# Redesigning a minibinder against a SnoaL-like protein

The binder covers a patch of helices, strands and loops on a SnoaL-like domain-containing protein from Sordariomycetes. Aromatic and aliphatic side chains form much of this surface, with polar and charged groups among them.

Target sequence: MSEIQLNSNSVSLGDWVDELFKKIFFQPDDALSKEVFTEYIAPDLLVRYNHSRFTYDQFLDAITQGRMKDSMSIQSNDEIQAWDAPDGSGAGCVAHMSLFTLTDKQTNQAVKSSSLILANVQVRDGKRVLAELTEIAK

Starting binder, a helical protein of 89 residues: SMFAFYALQLALKIAMEDPDQREEMLRVAKLNAQDALEAGVLPSDVAMLEDIRRKLEDVDREHGGETPEIREYIAESFRLIDELIRQAQ

Here is the predicted structure of the unmutated complex.
């Protein structure tokens, strides 16, 4: 099995969300991260992150600043549940739990972190986009 | 966690600039400082924490006397940020 294609509506929702997050967070190429964000995140995105809410622009800014400070590597990623929309479009919801490491780029000091997410994936103009994200991070 | 300091900085920026959101954003700033304390800090965070503290000092100077709720959230946030700095050192 080769690379997961984000323009595919037939790959499982869990695999699609995993590849989306891999490209945005868990790889070193900043230009790729921003390109994927721009292509596959809905411009009306709502993010809930613990006590906070981010708009599309705030979430992009947070990611850009976070990538300047830290690199991120995934240790495990477990799908908890997925719901595929019955219309067969490729839309739906998925929840997963990730364990990952943030490594400070200046000091090489690292912290472990975890994230439980619920992703709402819509299909717009025939393409999957992330439309809502709820995250509990610690 | 990954975005806690960004969320704290964003909350302080909004609290300084937007009177309609000021009290709520100071509450959010306090809560993000609490989250950071539970998650833990590294010595490399000290410079950022000191900058956050300076931004809170600016909010306190400009708006700290507006209501008891604002005063309380600012005071709690100072205590939490000072503890974060202490733990990072």
């Amino acid at each position: 099995m080769s690379e997961i294609q984000l323009n595919s509506n037939s790959v499982s929702l869990g695999d699609w969300v995993d590849e989306l997050f891999k490209k945005i967070f868990f790889q070193p190429d900043d230009a790729l991260s921003k390109e994927v964000f721009t292509e596959y995140i809905a411009p009306d995105l709502l993010v809930r992150y613990n006590h906070s809410r981010f708009t599309y622009d705030q979430f992009l800014d947070a990611i850009t600043q976070g990538r300047m400070k830290d690199s991120m590597s995934i240790q495990s990623n477990d799908e908890i549940q997925a719901w595929d929309a019955p219309d067969g479009s490729g839309a739906g919801c998925v929840a997963h739990m990730s364990l990952f490491t943030l490594t400070d780029k200046q000091t090489n000091q690292a912290v472990k972190s975890s994230s439980l997410i619920l992703a709402n994936v819509q299909v717009r103009d025939g393409k999957r986009v992330l439309a809502e994200l709820t995250e509990i991070a610690k | 966690s990954m975005f806690a300091f960004y969320a704290l900085q964003l909350a302080l920026k909004i609290a300084m600039e937007d009177p309609d959101q000021r009290e709520e954003m100071l509450r959010v700033a306090k809560l993000n400082a609490q989250d950071a304390l539970e998650a833990g800090v590294l010595p490399s965070d000290v410079a950022m924490l000191e900058d956050i503290r300076r931004k809170l000092e600016d909010v306190d100077r400009e708006h700290g006397g507006e209501t008891p709720e604002i005063r309380e959230y600012i005071a709690e946030s100072f205590r939490l940020i000072d503890e974060l700095i202490r733990q990072a050192q």

All structures and effects on binding described here are computed, not measured. Each design changes the incumbent, the best binder so far, and is compared with it. Residues belong to the binder unless identified as the target's.

## Design 1: Phe5Leu

Phe5, in the first helix, has no lasting contact with the target. Leucine here is predicted to be very helpful, and this design becomes the incumbent.

Leu5 makes no lasting contact either. Elsewhere, Tyr6 gains a hydrogen bond to the backbone of target Gln58, Leu42 meets target Leu102, and Ser44 replaces Met48 against target Lys69. The smaller side chain may act indirectly, letting the helices settle differently.

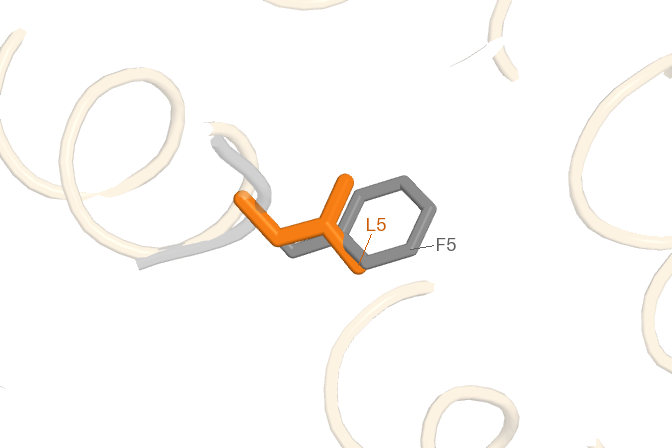
Phe5Leu, with the old side chain gray and the new one orange; target residues, blue in these close-ups, are too distant to appear. Each close-up shows one of several predicted models, with close polar atoms joined by dashes; the text goes by what most predictions agree on, which may be fewer bonds.

## Design 2: Asn32Tyr

Asn32, in the second helix, hydrogen-bonds to target Ser52. The change is predicted to be very harmful and is dropped.

No reliable binding arrangement emerges. The larger ring may be hard to accommodate in this version of the binder.

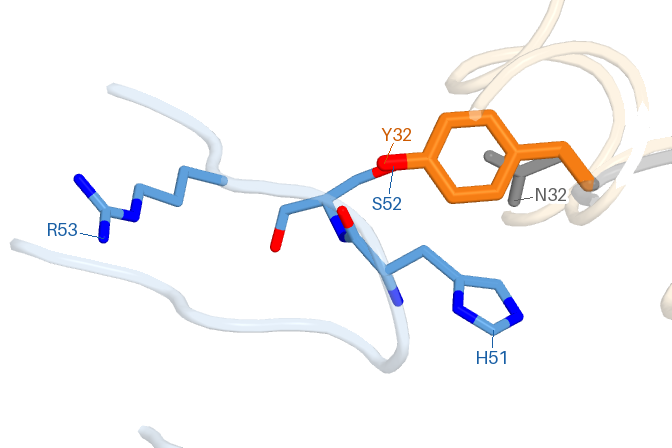
Asn32Tyr overlaid on the earlier pose, near target His51, Ser52 and Arg53.

## Design 3: Asn32Tyr + Ala39Gly

The same replacement of Asn32 now accompanies a change at Ala39, which grazes target Val111, Lys112 and Lys138. This pair is predicted to be very harmful, so the incumbent stays.

Tyr32 hydrogen-bonds to target Ser52 and the backbone of target Tyr49, His51 and Ser52, while Gly39 brushes target Val111. However, hydrogen bonds from the Phe3 backbone to target Tyr49 and from Asp35 to target His51 disappear, perhaps outweighing the gains.

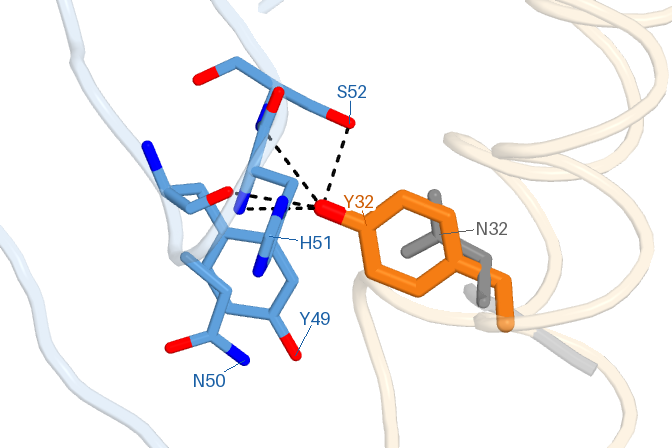
Asn32Tyr beside target Tyr49, Asn50, His51 and Ser52.

## Design 4: Ala4Thr + Met48Glu

Ala4, in the first helix, lightly touches target Tyr49; Met48, in the third, just reaches target Gln65. Together the changes are predicted to be helpful, and both carry forward.

Glu48 forms a salt bridge with target Lys69, while Thr4 still only grazes target Tyr49. Met2 gains contact with target Gly66, and Tyr6 loses its bond to target Gln58. Charge pairing is a plausible explanation, although neither change is tested alone.

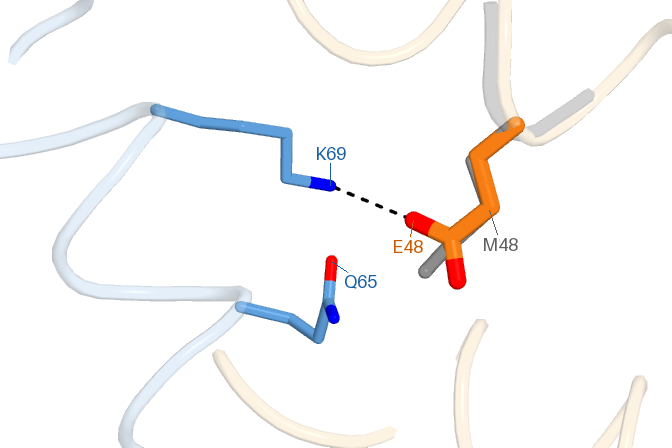
Met48Glu with target Gln65 and Lys69.

## Design 5: Tyr6Asn + Ala7Lys

In the first helix, Tyr6 lies against target Phe54, Gln58, Asp61 and Ala62 and hydrogen-bonds to that aspartate. Ala7 also rests on target Phe54. Replacing both is predicted to be very harmful, and neither change is kept.

The complex has no dependable model. Removing a ring and placing a long, charged side chain beside a hydrophobic patch could each be responsible.

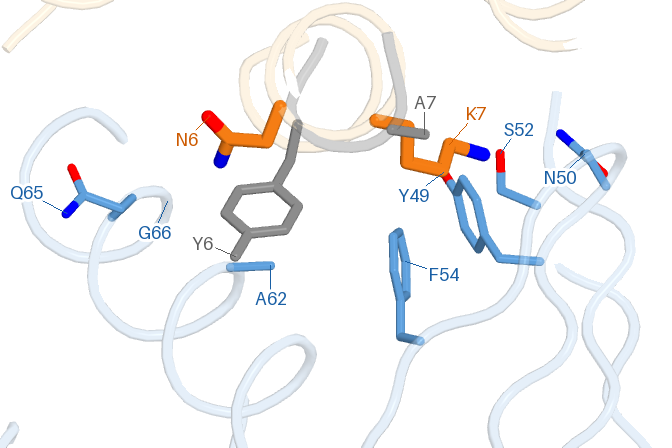
Tyr6Asn + Ala7Lys overlaid on the earlier pose, near target Tyr49, Phe54, Ala62 and Gln65.

## Design 6: Tyr6Leu + Ser44Ala

Tyr6 again changes, this time with Ser44 of the third helix, which touches target Lys69 and hydrogen-bonds to target Asp70 and Asp104. The combination is rejected, as it is predicted to be very harmful.

Where the binder sits becomes uncertain. Both changes remove a hydroxyl group that bonds to a target aspartate, so either loss may matter.

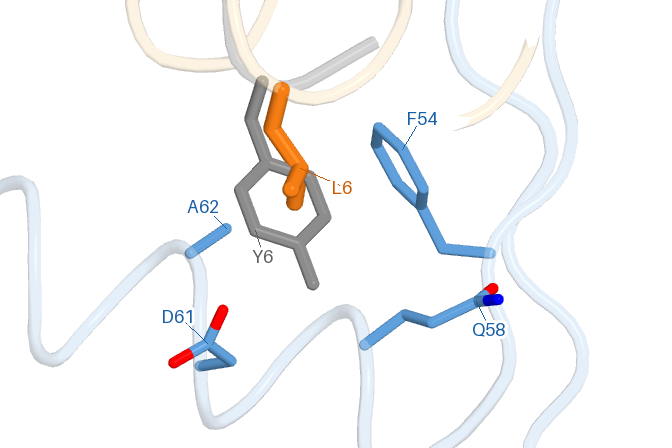
Tyr6Leu with target Phe54, Gln58, Asp61 and Ala62.

## Design 7: Tyr6Leu + Leu42Ala

Here the loss of the Tyr6 ring is paired with shortening Leu42, a loop residue nestled against target Leu102, Asp104, Gln109, Ala110 and Val111. The result is predicted to be very harmful and is discarded.

No convincing placement is found. Smaller side chains probably weaken the packing at two separate patches, but their shares cannot be separated.

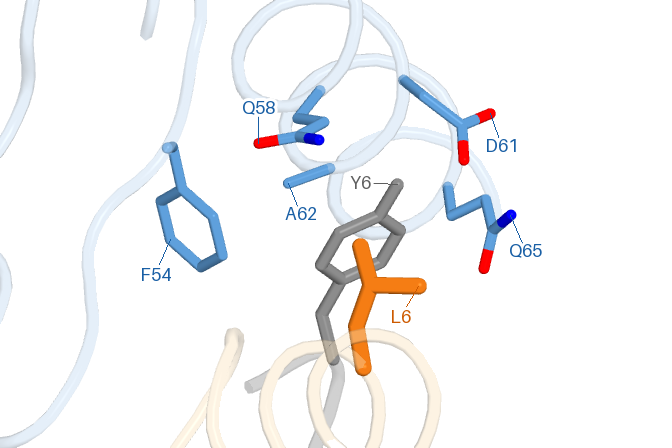
Tyr6Leu among target Phe54, Gln58, Asp61, Ala62 and Gln65.

## Design 8: Leu31Ile

Leu31, in the second helix, leans on target His51. Its isomer is predicted to be very harmful, so leucine remains.

The binder has no well-defined position. The original contact hardly explains so large an effect; isoleucine branches closer to the backbone and may disturb the helix or its packing.

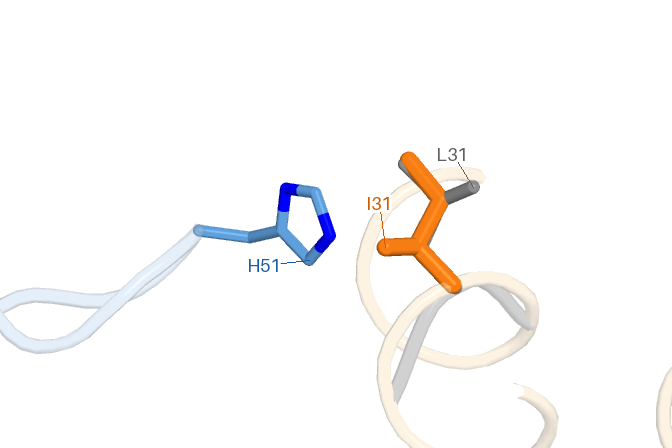
Leu31Ile overlaid on the earlier pose, beside target His51.

## Design 9: Ala7Phe

Ala7 presents a methyl group to target Phe54. Enlarging it is predicted to be very harmful, and the incumbent stands.

Phe7 reaches target Tyr49, Ser52, Arg53 and Phe54, and the Met2 backbone bonds to target Tyr49. Yet Leu10 leaves target Phe54, Leu42 leaves target Leu102, and Met2 leaves target Gly66. The ring probably acts as a wedge, making contacts at the expense of others.

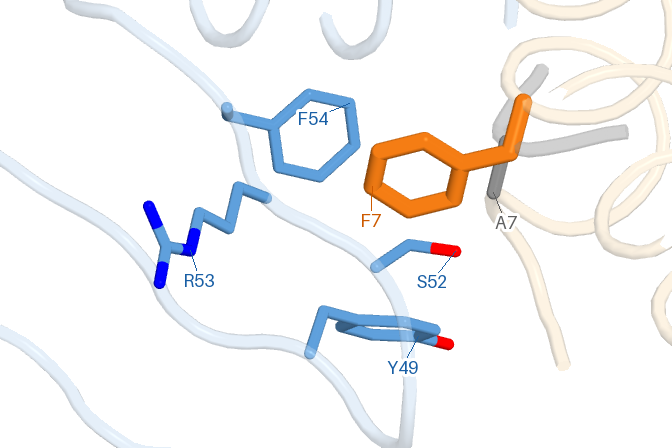
Ala7Phe against target Tyr49, Ser52, Arg53 and Phe54.

## Design 10: Thr4Asn + Leu42Gly

Thr4 skims target Tyr49, while Leu42 covers the patch around target Leu102 and Val111. Predicted to be very harmful, these changes go no further.

Neither new residue keeps a lasting contact. Phe3 loses target Phe25 and its backbone bond to target Tyr49, and Pro43 loses target Thr107. The missing leucine side chain is a likely cause, though Asn4 may contribute.

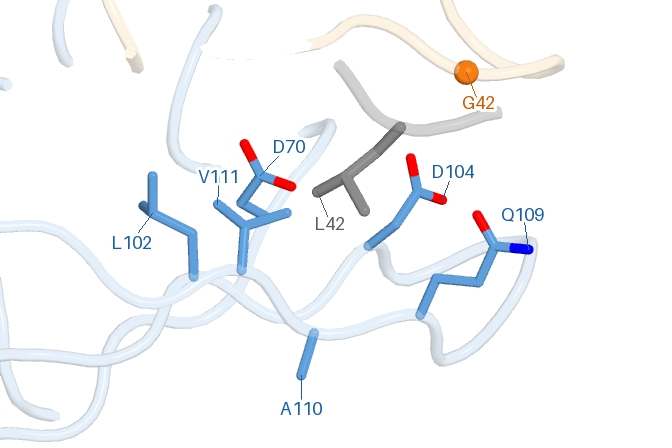
Leu42Gly near target Asp70, Leu102, Asp104, Gln109, Ala110 and Val111.

## Design 11: Tyr6Phe + Leu31Phe

Tyr6 gives up the hydroxyl that bonds to target Asp61, and Leu31, against target His51, becomes aromatic. This design is predicted to be very harmful and is set aside.

The binder adopts a different pose, with Phe6 against target Gln81, Trp83, Cys93, Val94 and Ala95, and Phe31 only skimming target His51. The lost hydroxyl, the added bulk or both may disfavor the original arrangement.

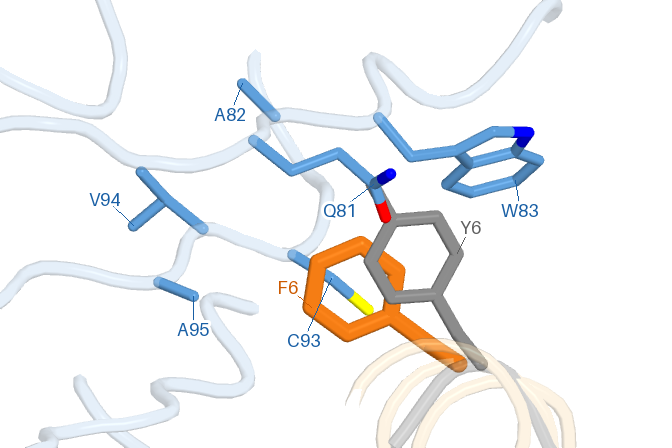
Tyr6Phe with the old binder overlaid on the new pose, near target Gln81, Trp83, Cys93, Val94 and Ala95.

## Design 12: Asn32Tyr + Ala39Gly

The changes of design 3 return, now in a binder carrying Thr4 and Glu48. Asn32 bonds to target Ser52, and Ala39 grazes target Val111, Lys112 and Lys138. This time the pair is predicted to be helpful, giving a new incumbent.

Tyr32 again lies against target Ser52 and bonds to it and to the backbone of target Tyr49, His51 and Ser52. Gly39 brushes target Val111. Leu31 and Asp35 lose target His51, but Thr4 now hydrogen-bonds to target Tyr49, and Tyr6 regains the backbone of target Gln58. Thr4 may supply support that was missing before. The same changes can thus have opposite predicted effects in different backgrounds.

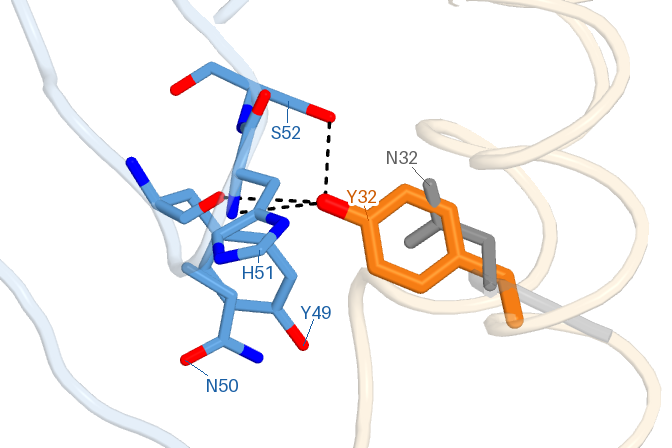
Asn32Tyr alongside target Tyr49, Asn50, His51 and Ser52.

## Design 13: Met2Phe

Met2, just before the first helix, tucks against target Phe25, Met72 and Leu102. Phenylalanine is predicted to be very harmful here, and methionine stays.

No trustworthy pose results. This hydrophobic site may accept a flexible chain more readily than a rigid ring.

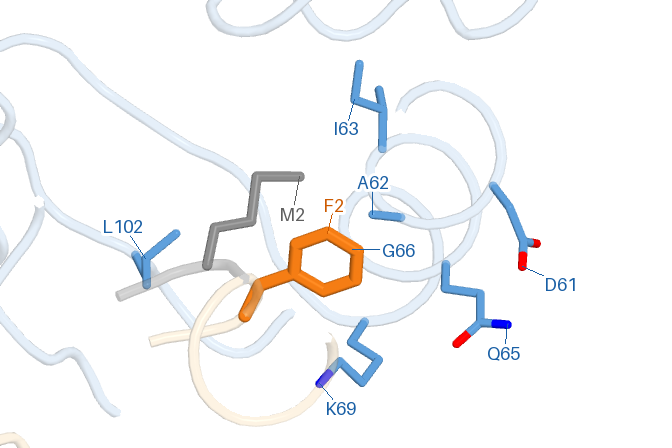
Met2Phe overlaid on the earlier pose, near target Ala62, Ile63, Gly66, Lys69 and Leu102.

## Design 14: Ile14Thr

Ile14, in the first helix, has no persistent target contact. The change is predicted to be harmless, but brings no clear gain and is not kept.

Thr14 also stays clear of the target, which probably explains the tolerance.

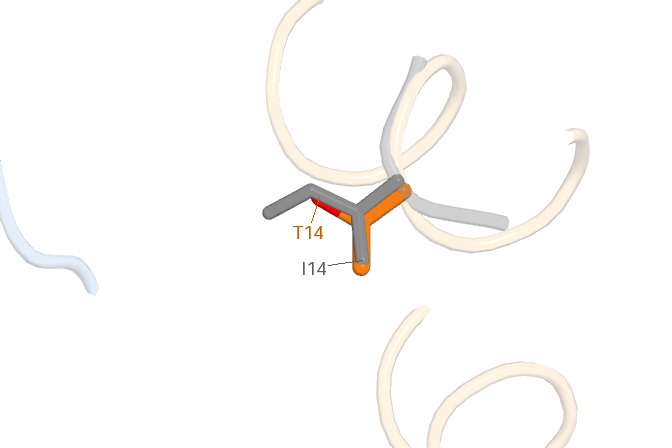
Ile14Thr, with no target residue close enough to be drawn.

## Design 15: Val28Ile + Glu50Leu

Neither Val28, in the second helix, nor Glu50, in the third, regularly touches the target. Changing them is predicted to be harmful, and the incumbent holds.

Ile28 reaches target His51, Leu50 makes no lasting contact, and Ala7 loses target Tyr49. These small shifts do not clearly explain the decline.

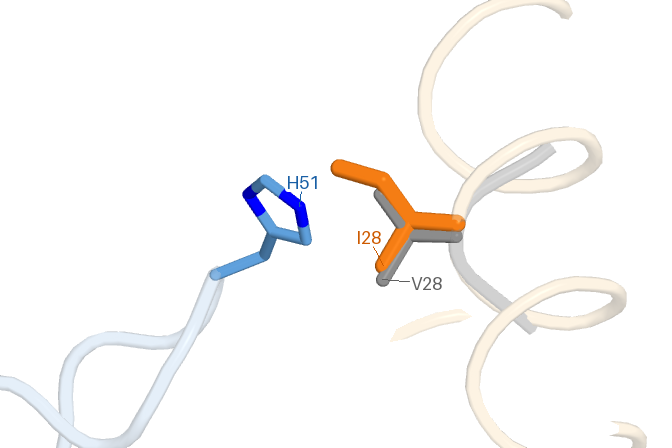
Val28Ile beside target His51.

## Design 16: Tyr32Leu + Pro43Tyr

Tyr32 bonds to the target stretch from Tyr49 to Ser52, and Pro43, at the start of the third helix, rests on target Thr107 and Gln109. The pair is predicted to be very harmful and is dropped.

The binder cannot be placed with confidence. Leucine cannot reproduce tyrosine's side-chain hydrogen bonds, and losing proline may loosen the start of the helix; either could be responsible.

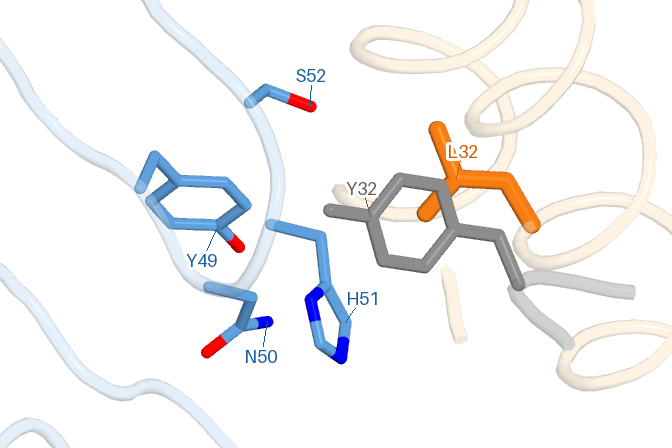
Tyr32Leu near target Tyr49, Asn50, His51 and Ser52.

## The resulting binder

Design 12 is the best overall, carrying Ala4Thr + Phe5Leu + Asn32Tyr + Ala39Gly + Met48Glu. Its predicted binding is far better than the starting binder's, and its interface is modelled with confidence.

Final sequence: SMFTLYALQLALKIAMEDPDQREEMLRVAKLYAQDALEGGVLPSDVAELEDIRRKLEDVDREHGGETPEIREYIAESFRLIDELIRQAQ

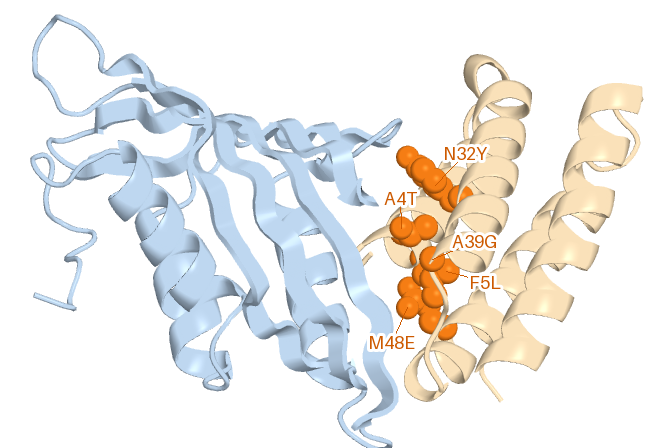
The final complex, with the target pale blue, the binder pale orange and side chains that differ from the start as orange spheres.

## What this target wants from a binder

The predictions favor a close hydrophobic fit around the first helix: flexible Met2 against target Phe25, Met72 and Leu102, aromatic Phe3 among target Phe25, Tyr49, Phe54, Phe59 and Ile63, and small Ala7 with Leu10 on target Phe54. Leu42 covers target Leu102 and Val111. Leucine is also preferred at positions 5 and 31, despite little direct contact.

Polar groups complete the modelled interface. Tyr6 offers a ring to target Phe54 and a hydroxyl to target Asp61, Ser44 bonds to target Asp70 and Asp104, and acidic Asp45 and Glu48 pair with target Lys69. Tyr32 suits the target stretch from Tyr49 to Ser52, but is favored only in the design that also has Gly39, Thr4 and Glu48.

The predictions argue against phenylalanine at positions 2 and 7 and isoleucine at 31. They also disfavor every design that replaces Tyr6 or shortens Leu42, although those changes always come with another.